Scientist: The target is a bacterial homocysteine S-methyltransferase.

Target sequence: MSREEARDYHSTQIRTFAGTHADLVTAMTLTNVPEATGIADAAREANVPVVLSFTVETDGRLPSGDALGDAIEAVDRDTNGYPAYYMVNCAHPTHIAPALDPEAEWAERLRGIRANASKLSQAELDEAEVLDRGDPAEFADDHRRLRARFPQLTVLGGCCGTDHRHIDAISRTLSG

Starting minibinder: MKKFYAVEKTVGDERFIVIFDEDGVSGVKKSGDLILLDNPDEEEVDLDSPDEINEAIDRAIERYR

Predicted starting complex, target first:
């Protein structure tokens, strides 16, 4: 999907959200820069702020192969920084952590994560008959460690495989 | 992997995020400086309808205030 095709594809839904009382729109589980950039174009055309959330594979790269930081920088460069901030979703915290660099300029653009409970790759999850939920206490500790290095990560939550136990554990662990 | 949308709404000094994914609608639980994204409820929302989106946002805010 090209940047222009992504803009056209997402425009109708983004305009619909722009007509609601929402203050901004977030698009999640993005796998490539052209689609993310096209979404930002559509949001700019609709005059609504946008947040972009990428997914990463077990090596910390987007499914397209781009490094997370390179993707953020490319979208910001090509849109004059239009997105309000970035997130990562649908990846385990231990796969997200190596993609991050606290000294990089782009790190301040990343404000949230919505992580999977399982360390399995996407291919392994697609083949699995039973969802791996991991350990909620370990999941929460992973978030504590990320927050210690990246205090700007203030939007947190669980994606695939998580439930109230994971969210409760995060809340208890980070409330210290 | 499925793409989905969320929206953000601020009410006073409280910030809410409402997620519209395939499995339902997730609300946001405010916690001091943190926003903790809860798991989705099974709720169907017509994303072609601004009125249904607004109602879902309002329900999520009421649930988590």
């Amino acid at each position: 999907m090209s940047r222009e095709e992504a803009r056209d594809y997402h425009s109708t839904q983004i305009r619909t959200f722009a007509g609601t009382h929402a203050d901004l729109v977030t698009a999640m589980t993005l796998t490539n820069v052209p689609e993310a950039t096209g979404i930002a174009d559509a949001a700019r055309e609709a005059n609504v702020p946008v947040v972009l959330s990428f997914t990463v594979e077990t090596d910390g790269r987007l499914p397209s192969g781009d490094a997370l930081g390179d993707a953020i920088e490319a979208v910001d460069r090509d849109t004059n920084g239009y997105p309000a901030y970035y997130m990562v979703n649908c990846a385990h915290p231990t796969h997200i952590a190596p993609a991050l660099d606290p000294e990089a300029e782009w790190a301040e653009r990343l404000r949230g994560i919505r992580a999977n409970a399982s360390k399995l790759s996407q291919a392994e999850l697609d083949e699995a008959e039973v969802l791996d939920r991991g350990d909620p206490a370990e999941f929460a500790d992973d978030h504590r460690r990320l927050r210690a290095r990246f205090p700007q990560l203030t939007v947190l939550g669980g994606c695939c495989g998580t439930d109230h136990r994971h969210i409760d554990a995060i809340s208890r662990t980070l409330s210290g | 992997m499925k793409k989905f949308y969320a929206v953000e709404k601020t009410v006073g000094d409280e910030r809410f995020i409402v997620i519209f994914d395939e499995d339902g609608v997730s609300g946001v639980k405010k916690s001091g400086d943190l926003i903790l994204l809860d798991n989705p409820d099974e709720e169907e929302v017509d994303l072609d309808s601004p009125d249904e989106i607004n109602e879902a946002i309002d329900r999520a805010i009421e649930r988590y205030r």

Colleague: Every effect described rests on an assessment of a predicted interface, so structures and outcomes alike are computed, not measured.

Scientist: What happens with phenylalanine in place of the binder's Ile35?

Colleague: The mutant underperforms the starting design in silico. Either residue in this loop makes backbone hydrogen bonds with target Thr154 and Leu156 and rests against target Val155. Elsewhere, binder Ile17 loses Val155, binder Lys3 loses target Leu30, and binder Arg15 stops bonding to target Tyr85. The larger ring may unsettle its surroundings. The starting design remains the template.

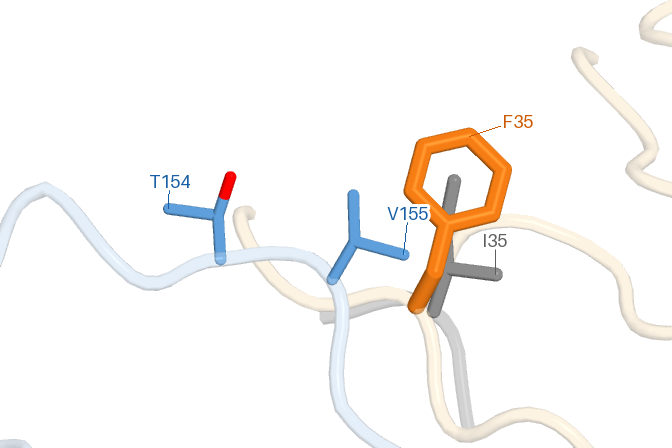
Phenylalanine in place of binder Ile35 near target Thr154 and Val155, with the old side chain gray, the new one orange and target residues blue. These views use one predicted model apiece and draw its polar contacts as dashes; some don't hold up in repeat predictions, and the text doesn't count them.

Scientist: And asparagine in place of Val28?

Colleague: That is predicted to strengthen binding, and the mutant becomes the template. Neither side chain on the binder's third strand touches the target steadily, so the effect is probably indirect. Binder Lys29 gains a salt bridge to target Asp168, binder Asn39 bonds to the backbone of target His164, and binder Glu8 settles against target Tyr85.

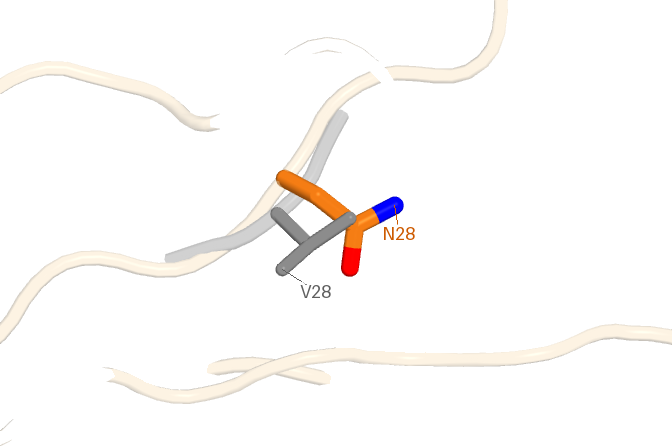
Asparagine in place of binder Val28, with no target residue close enough to draw.

Scientist: What about glutamate in place of Lys3?

Colleague: It scores level with the template, which stays. Lysine in this loop forms a salt bridge with target Glu35. Glutamate puts a like charge near that residue and leans on target His10, while binder Lys2 loses its backbone bond to target Thr29. Since the reversal is tolerated, the salt bridge seems to contribute little.

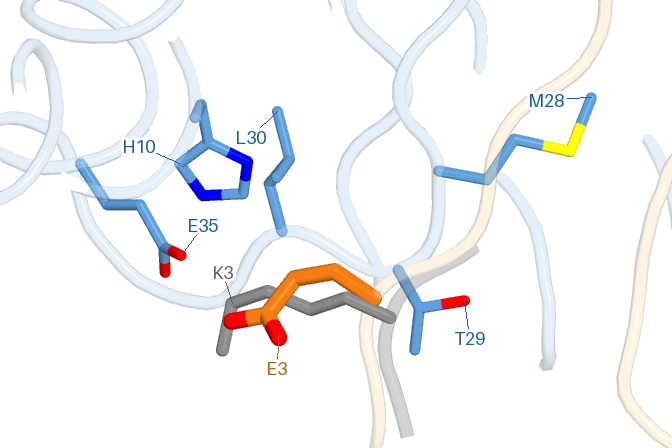
Glutamate in place of binder Lys3, near target His10, Thr29 and Glu35.

Scientist: Suppose phenylalanine in place of Ile35 comes together with isoleucine in place of Leu36?

Colleague: The pair outperforms the template in silico, and both mutations carry forward. Phe35 keeps the backbone bonds and the contact with target Val155. Position 36 trades target Leu156 for Ile170 while staying against Ser171, so a branched side chain may suit that helix surface. Phenylalanine alone did worse before Asn28 was present, and Ile36 is not tested alone, so neither can take the credit.

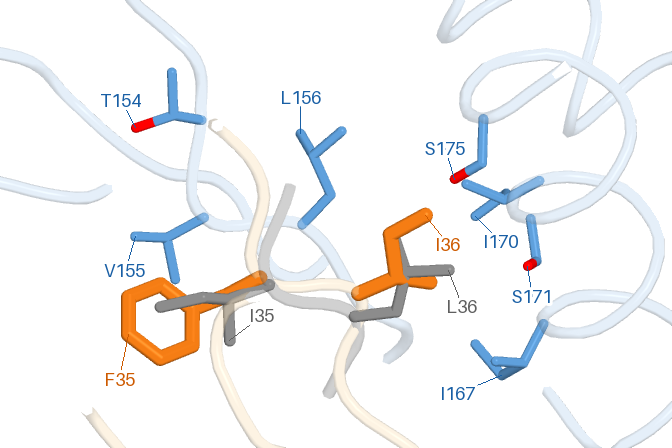
Phenylalanine and isoleucine in place of binder Ile35 and Leu36, near target Val155, Leu156, Ile170 and Ser171.

Scientist: How does phenylalanine in place of Asp48 fare?

Colleague: Predicted binding is essentially unchanged, so the template keeps aspartate. That loop residue only grazes target Gln13 and Thr16, whereas the ring lies against target Thr12 and Gln13. Covering these polar residues apparently offers a hydrophobic group little reward.

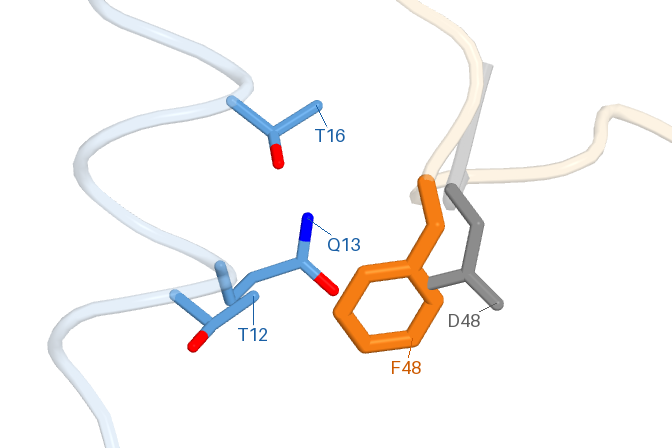
Phenylalanine in place of binder Asp48, near target Thr12, Gln13 and Thr16.

Scientist: And alanine in place of Ile53?

Colleague: The mutant scores far below the template and is dropped. Isoleucine reaches from the binder's helix to target Phe17 and Thr20, which alanine's methyl group hardly meets. Binder Ile57 also loses target Ala22. The likely cost is a gap in the hydrophobic packing that holds the helix against the target.

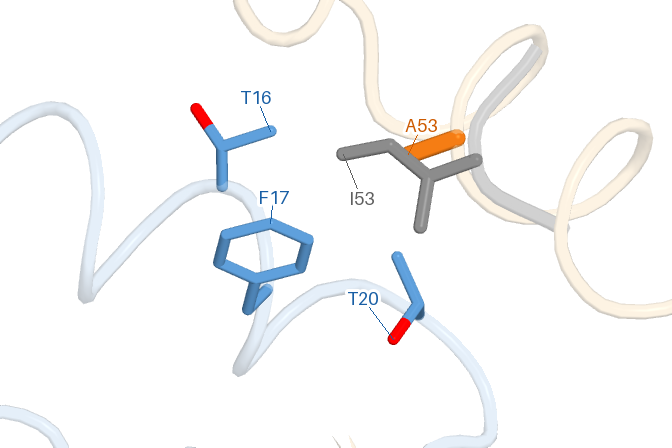
Alanine in place of binder Ile53, near target Thr16, Phe17 and Thr20.

Scientist: What does tyrosine in place of Phe4 do?

Colleague: It is predicted to boost binding, and Tyr4 joins the template. This residue on the binder's first strand keeps its backbone pairing and side-chain contact with target Met28, and adds a hydrogen bond to target Arg114. The hydroxyl plausibly gains a polar partner without sacrificing the ring's fit. Binder Met1 also picks up target Cys90 while leaving Thr31, and binder Lys3 meets target Thr29.

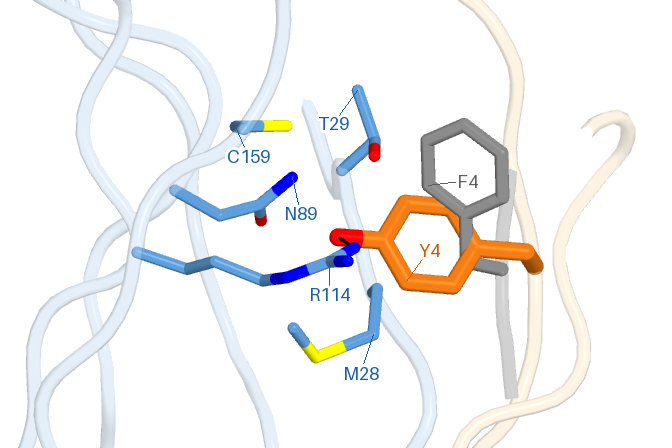
Tyrosine in place of binder Phe4, near target Met28 and Arg114.

Scientist: How about leucine in place of Phe20?

Colleague: Binding is predicted to weaken, so phenylalanine stays. Both residues touch target Phe17 from the binder's second strand, but leucine is smaller and cannot pair ring against ring, which may loosen the fit. The binder's N-terminal residues also lose hold of target Thr29 and Cys90.

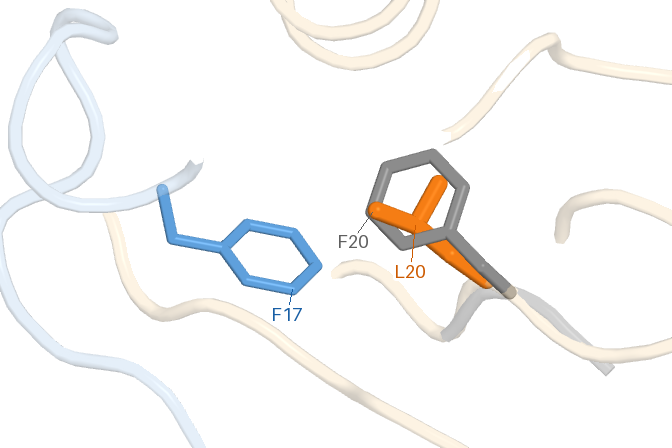
Leucine in place of binder Phe20, beside target Phe17.

Scientist: What comes of lysine in place of Leu37, along with leucine in place of Asp58?

Colleague: This mutant underperforms heavily in silico, and neither mutation is kept. Leu37 lies against target Leu156 and pairs with its backbone. Lysine loses both interactions and only brushes target Arg114, Gly158 and Ile167. On the binder's helix, Asp58 scarcely reaches target His21, and leucine makes no steady contact. A charge at the hydrophobic position 37 is the likelier cause, though the two effects cannot be separated.

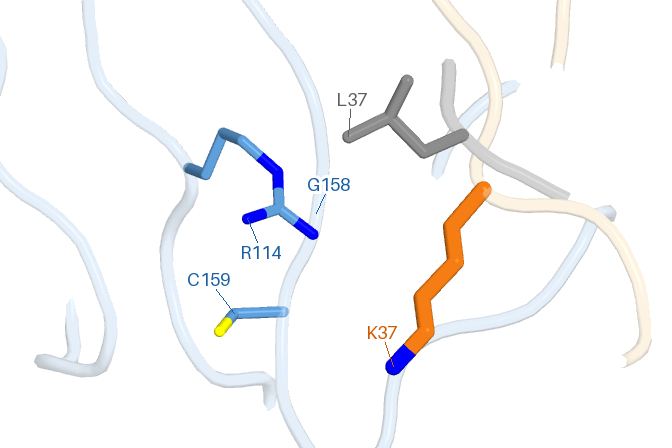
Lysine in place of binder Leu37, near target Arg114, Gly158 and Cys159, with the old binder laid onto the new pose.

Scientist: And methionine in place of Val7, with arginine in place of Glu8?

Colleague: Together they are predicted to diminish binding sharply, so the template stands. On the first strand, Val7 nestles against target Phe17 and Ala22, while Glu8 pairs with the backbone of target Asp23 and Leu24 and bonds to target Tyr85. The replacements make only glancing contacts, and the backbone pairing at position 8 disappears, suggesting that this stretch no longer seats properly.

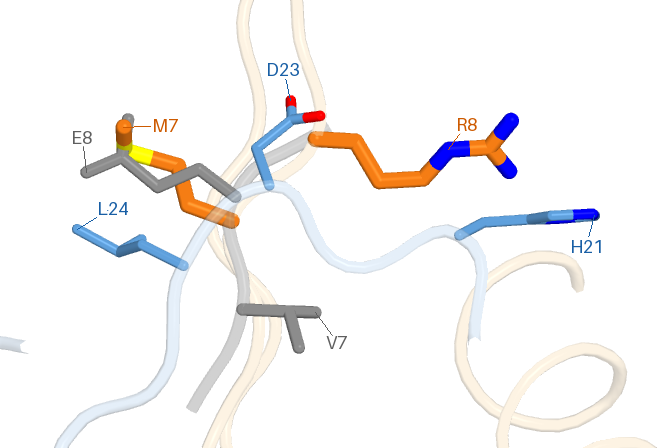
Methionine and arginine in place of binder Val7 and Glu8, near target His21, Asp23 and Leu24, with the old binder laid onto the new pose.

Scientist: What does arginine in place of Glu8 do alone?

Colleague: It scores below the template, though less severely than the pair, and is set aside. The backbone pairing and the contact with target Leu24 survive, but the hydrogen bond to target Tyr85 goes. Glutamate's carboxylate is probably the better partner for that hydroxyl. The comparison also implies that methionine at position 7 adds to the damage in the double mutant.

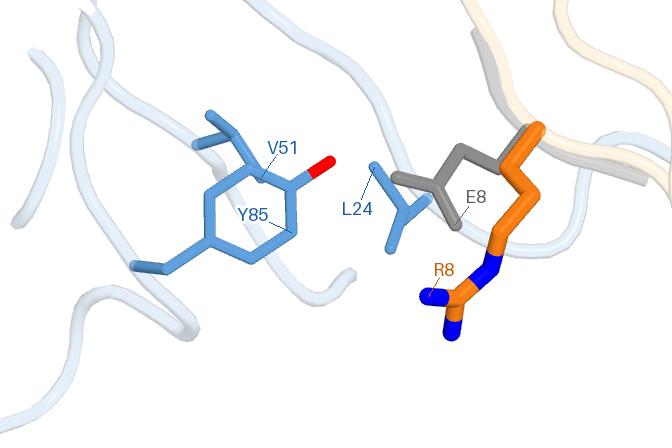
Arginine in place of binder Glu8, near target Leu24, Val51 and Tyr85.

Scientist: What about lysine in place of Ile19?

Colleague: The mutant falls far below the template in silico and is not kept. Isoleucine on the second strand rests against target Arg114, whose long side chain offers some nonpolar surface. Lysine still touches it but brings positive charge close to positive charge. Repulsion and the loss of a branched hydrophobic residue could both contribute.

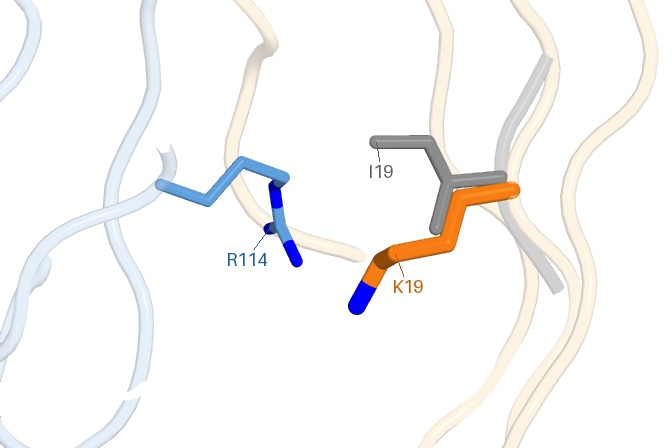
Lysine in place of binder Ile19, beside target Arg114.

Scientist: And proline in place of Leu34?

Colleague: A large weakening of binding is predicted, so leucine stays. Proline keeps this loop's contacts with target Arg147 and Thr154 and even adds target Leu156 and Leu174, so its own contacts do not explain the result. Its rigid backbone may strain the segment that pairs with the target. Binder Tyr4 also loses its bond to target Arg114.

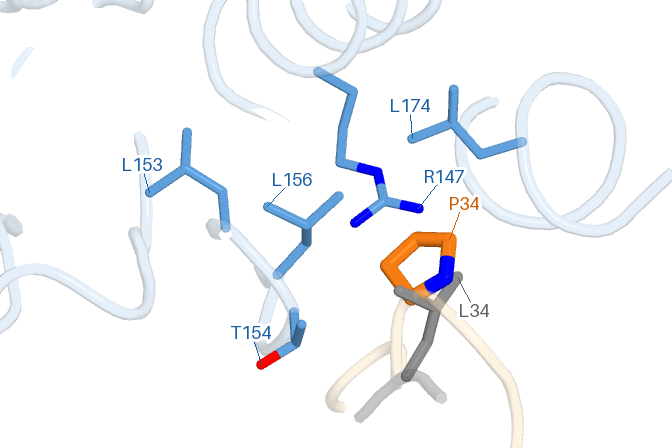
Proline in place of binder Leu34, near target Arg147, Thr154, Leu156 and Leu174.

Scientist: How does glutamine in place of Ile19 do, combined with serine in place of Asn54?

Colleague: The combination scores well below the template, a large drop, and is discarded. Gln19 stays against target Arg114 and bonds to it, while binder Tyr4 loses its own bond there. On the helix, Asn54 touches target Thr20 and His21 and bonds to the His21 backbone, whereas serine makes only a hydrogen bond to His21. Either mutation could be responsible, though a hydrophobic preference at position 19 would fit both glutamine and lysine.

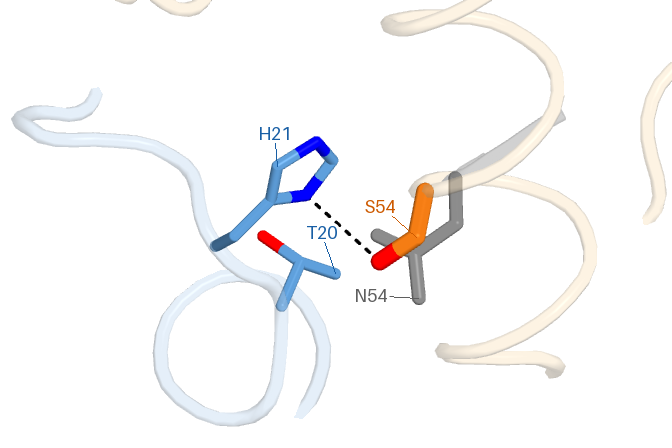
Serine in place of binder Asn54, near target Thr20 and His21.

Scientist: What happens with tyrosine in place of Phe35?

Colleague: It performs about the same in silico, and Phe35 is retained. The backbone bonds to target Thr154 and Leu156 persist, as does the contact with target Val155. The added hydroxyl finds no target partner, which may be why it makes no difference.

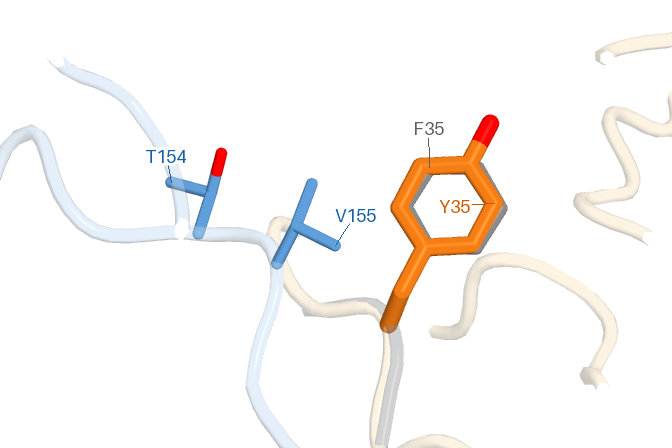
Tyrosine in place of binder Phe35, near target Thr154 and Val155.

Scientist: And arginine in place of Lys3?

Colleague: Predicted binding holds steady, so lysine remains. Arginine preserves the salt bridge to target Glu35 and adds hydrogen bonds to target Thr31 and the backbone of target Thr29. As with glutamate, changing the polar contacts here matters little, perhaps because water competes for them.

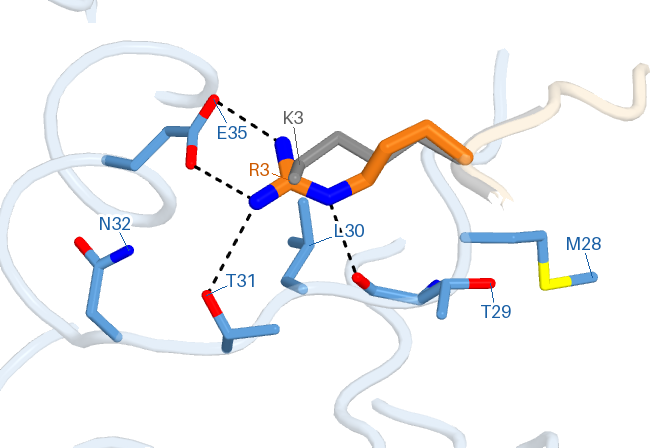
Arginine in place of binder Lys3, near target Thr29, Thr31 and Glu35.

Scientist: Which design comes out best overall?

Colleague: The template carrying Tyr4, Asn28, Phe35 and Ile36. It scores far above the starting design, and its interface is predicted with confidence.

Final sequence: MKKYYAVEKTVGDERFIVIFDEDGVSGNKKSGDLFILDNPDEEEVDLDSPDEINEAIDRAIERYR

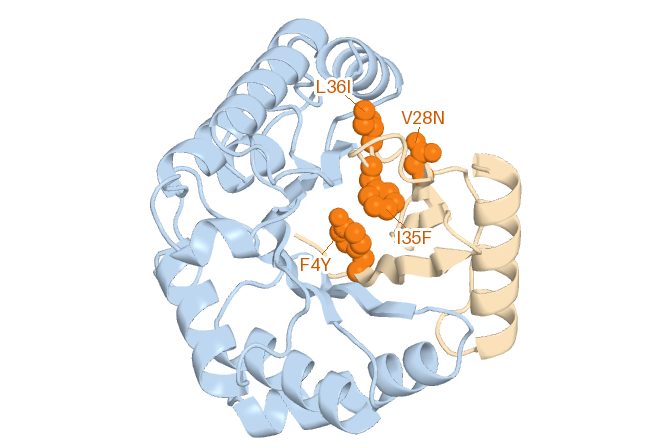
The final complex, with the target pale blue, the binder pale orange and the side chains that differ from the start as orange spheres.

Scientist: So what does this target want from a binder?

Colleague: The predictions favor backbone pairing along two stretches: the binder's first strand with target Asp23 to Met28, and binder residues 35 and 37 with target Thr154 and Leu156.

Around that framework, they favor hydrophobic side chains facing target Phe17, namely binder Ile53, Phe20 and probably Val7. Binder Ile19 suits target Arg114, and Leu37 appears to suit target Leu156. The useful polar groups seem to be binder Tyr4, reaching target Arg114, and binder Glu8, reaching target Tyr85. Binder Asn28 helps without steady contact, and Phe35 is favored in combination with Ile36, with tyrosine at 35 doing about as well. Binder positions 3 and 48 tolerate the changes tried.

The predictions disfavor smaller side chains at binder positions 20 and 53, proline at 34, and positive charge at 8, 19 and probably 37.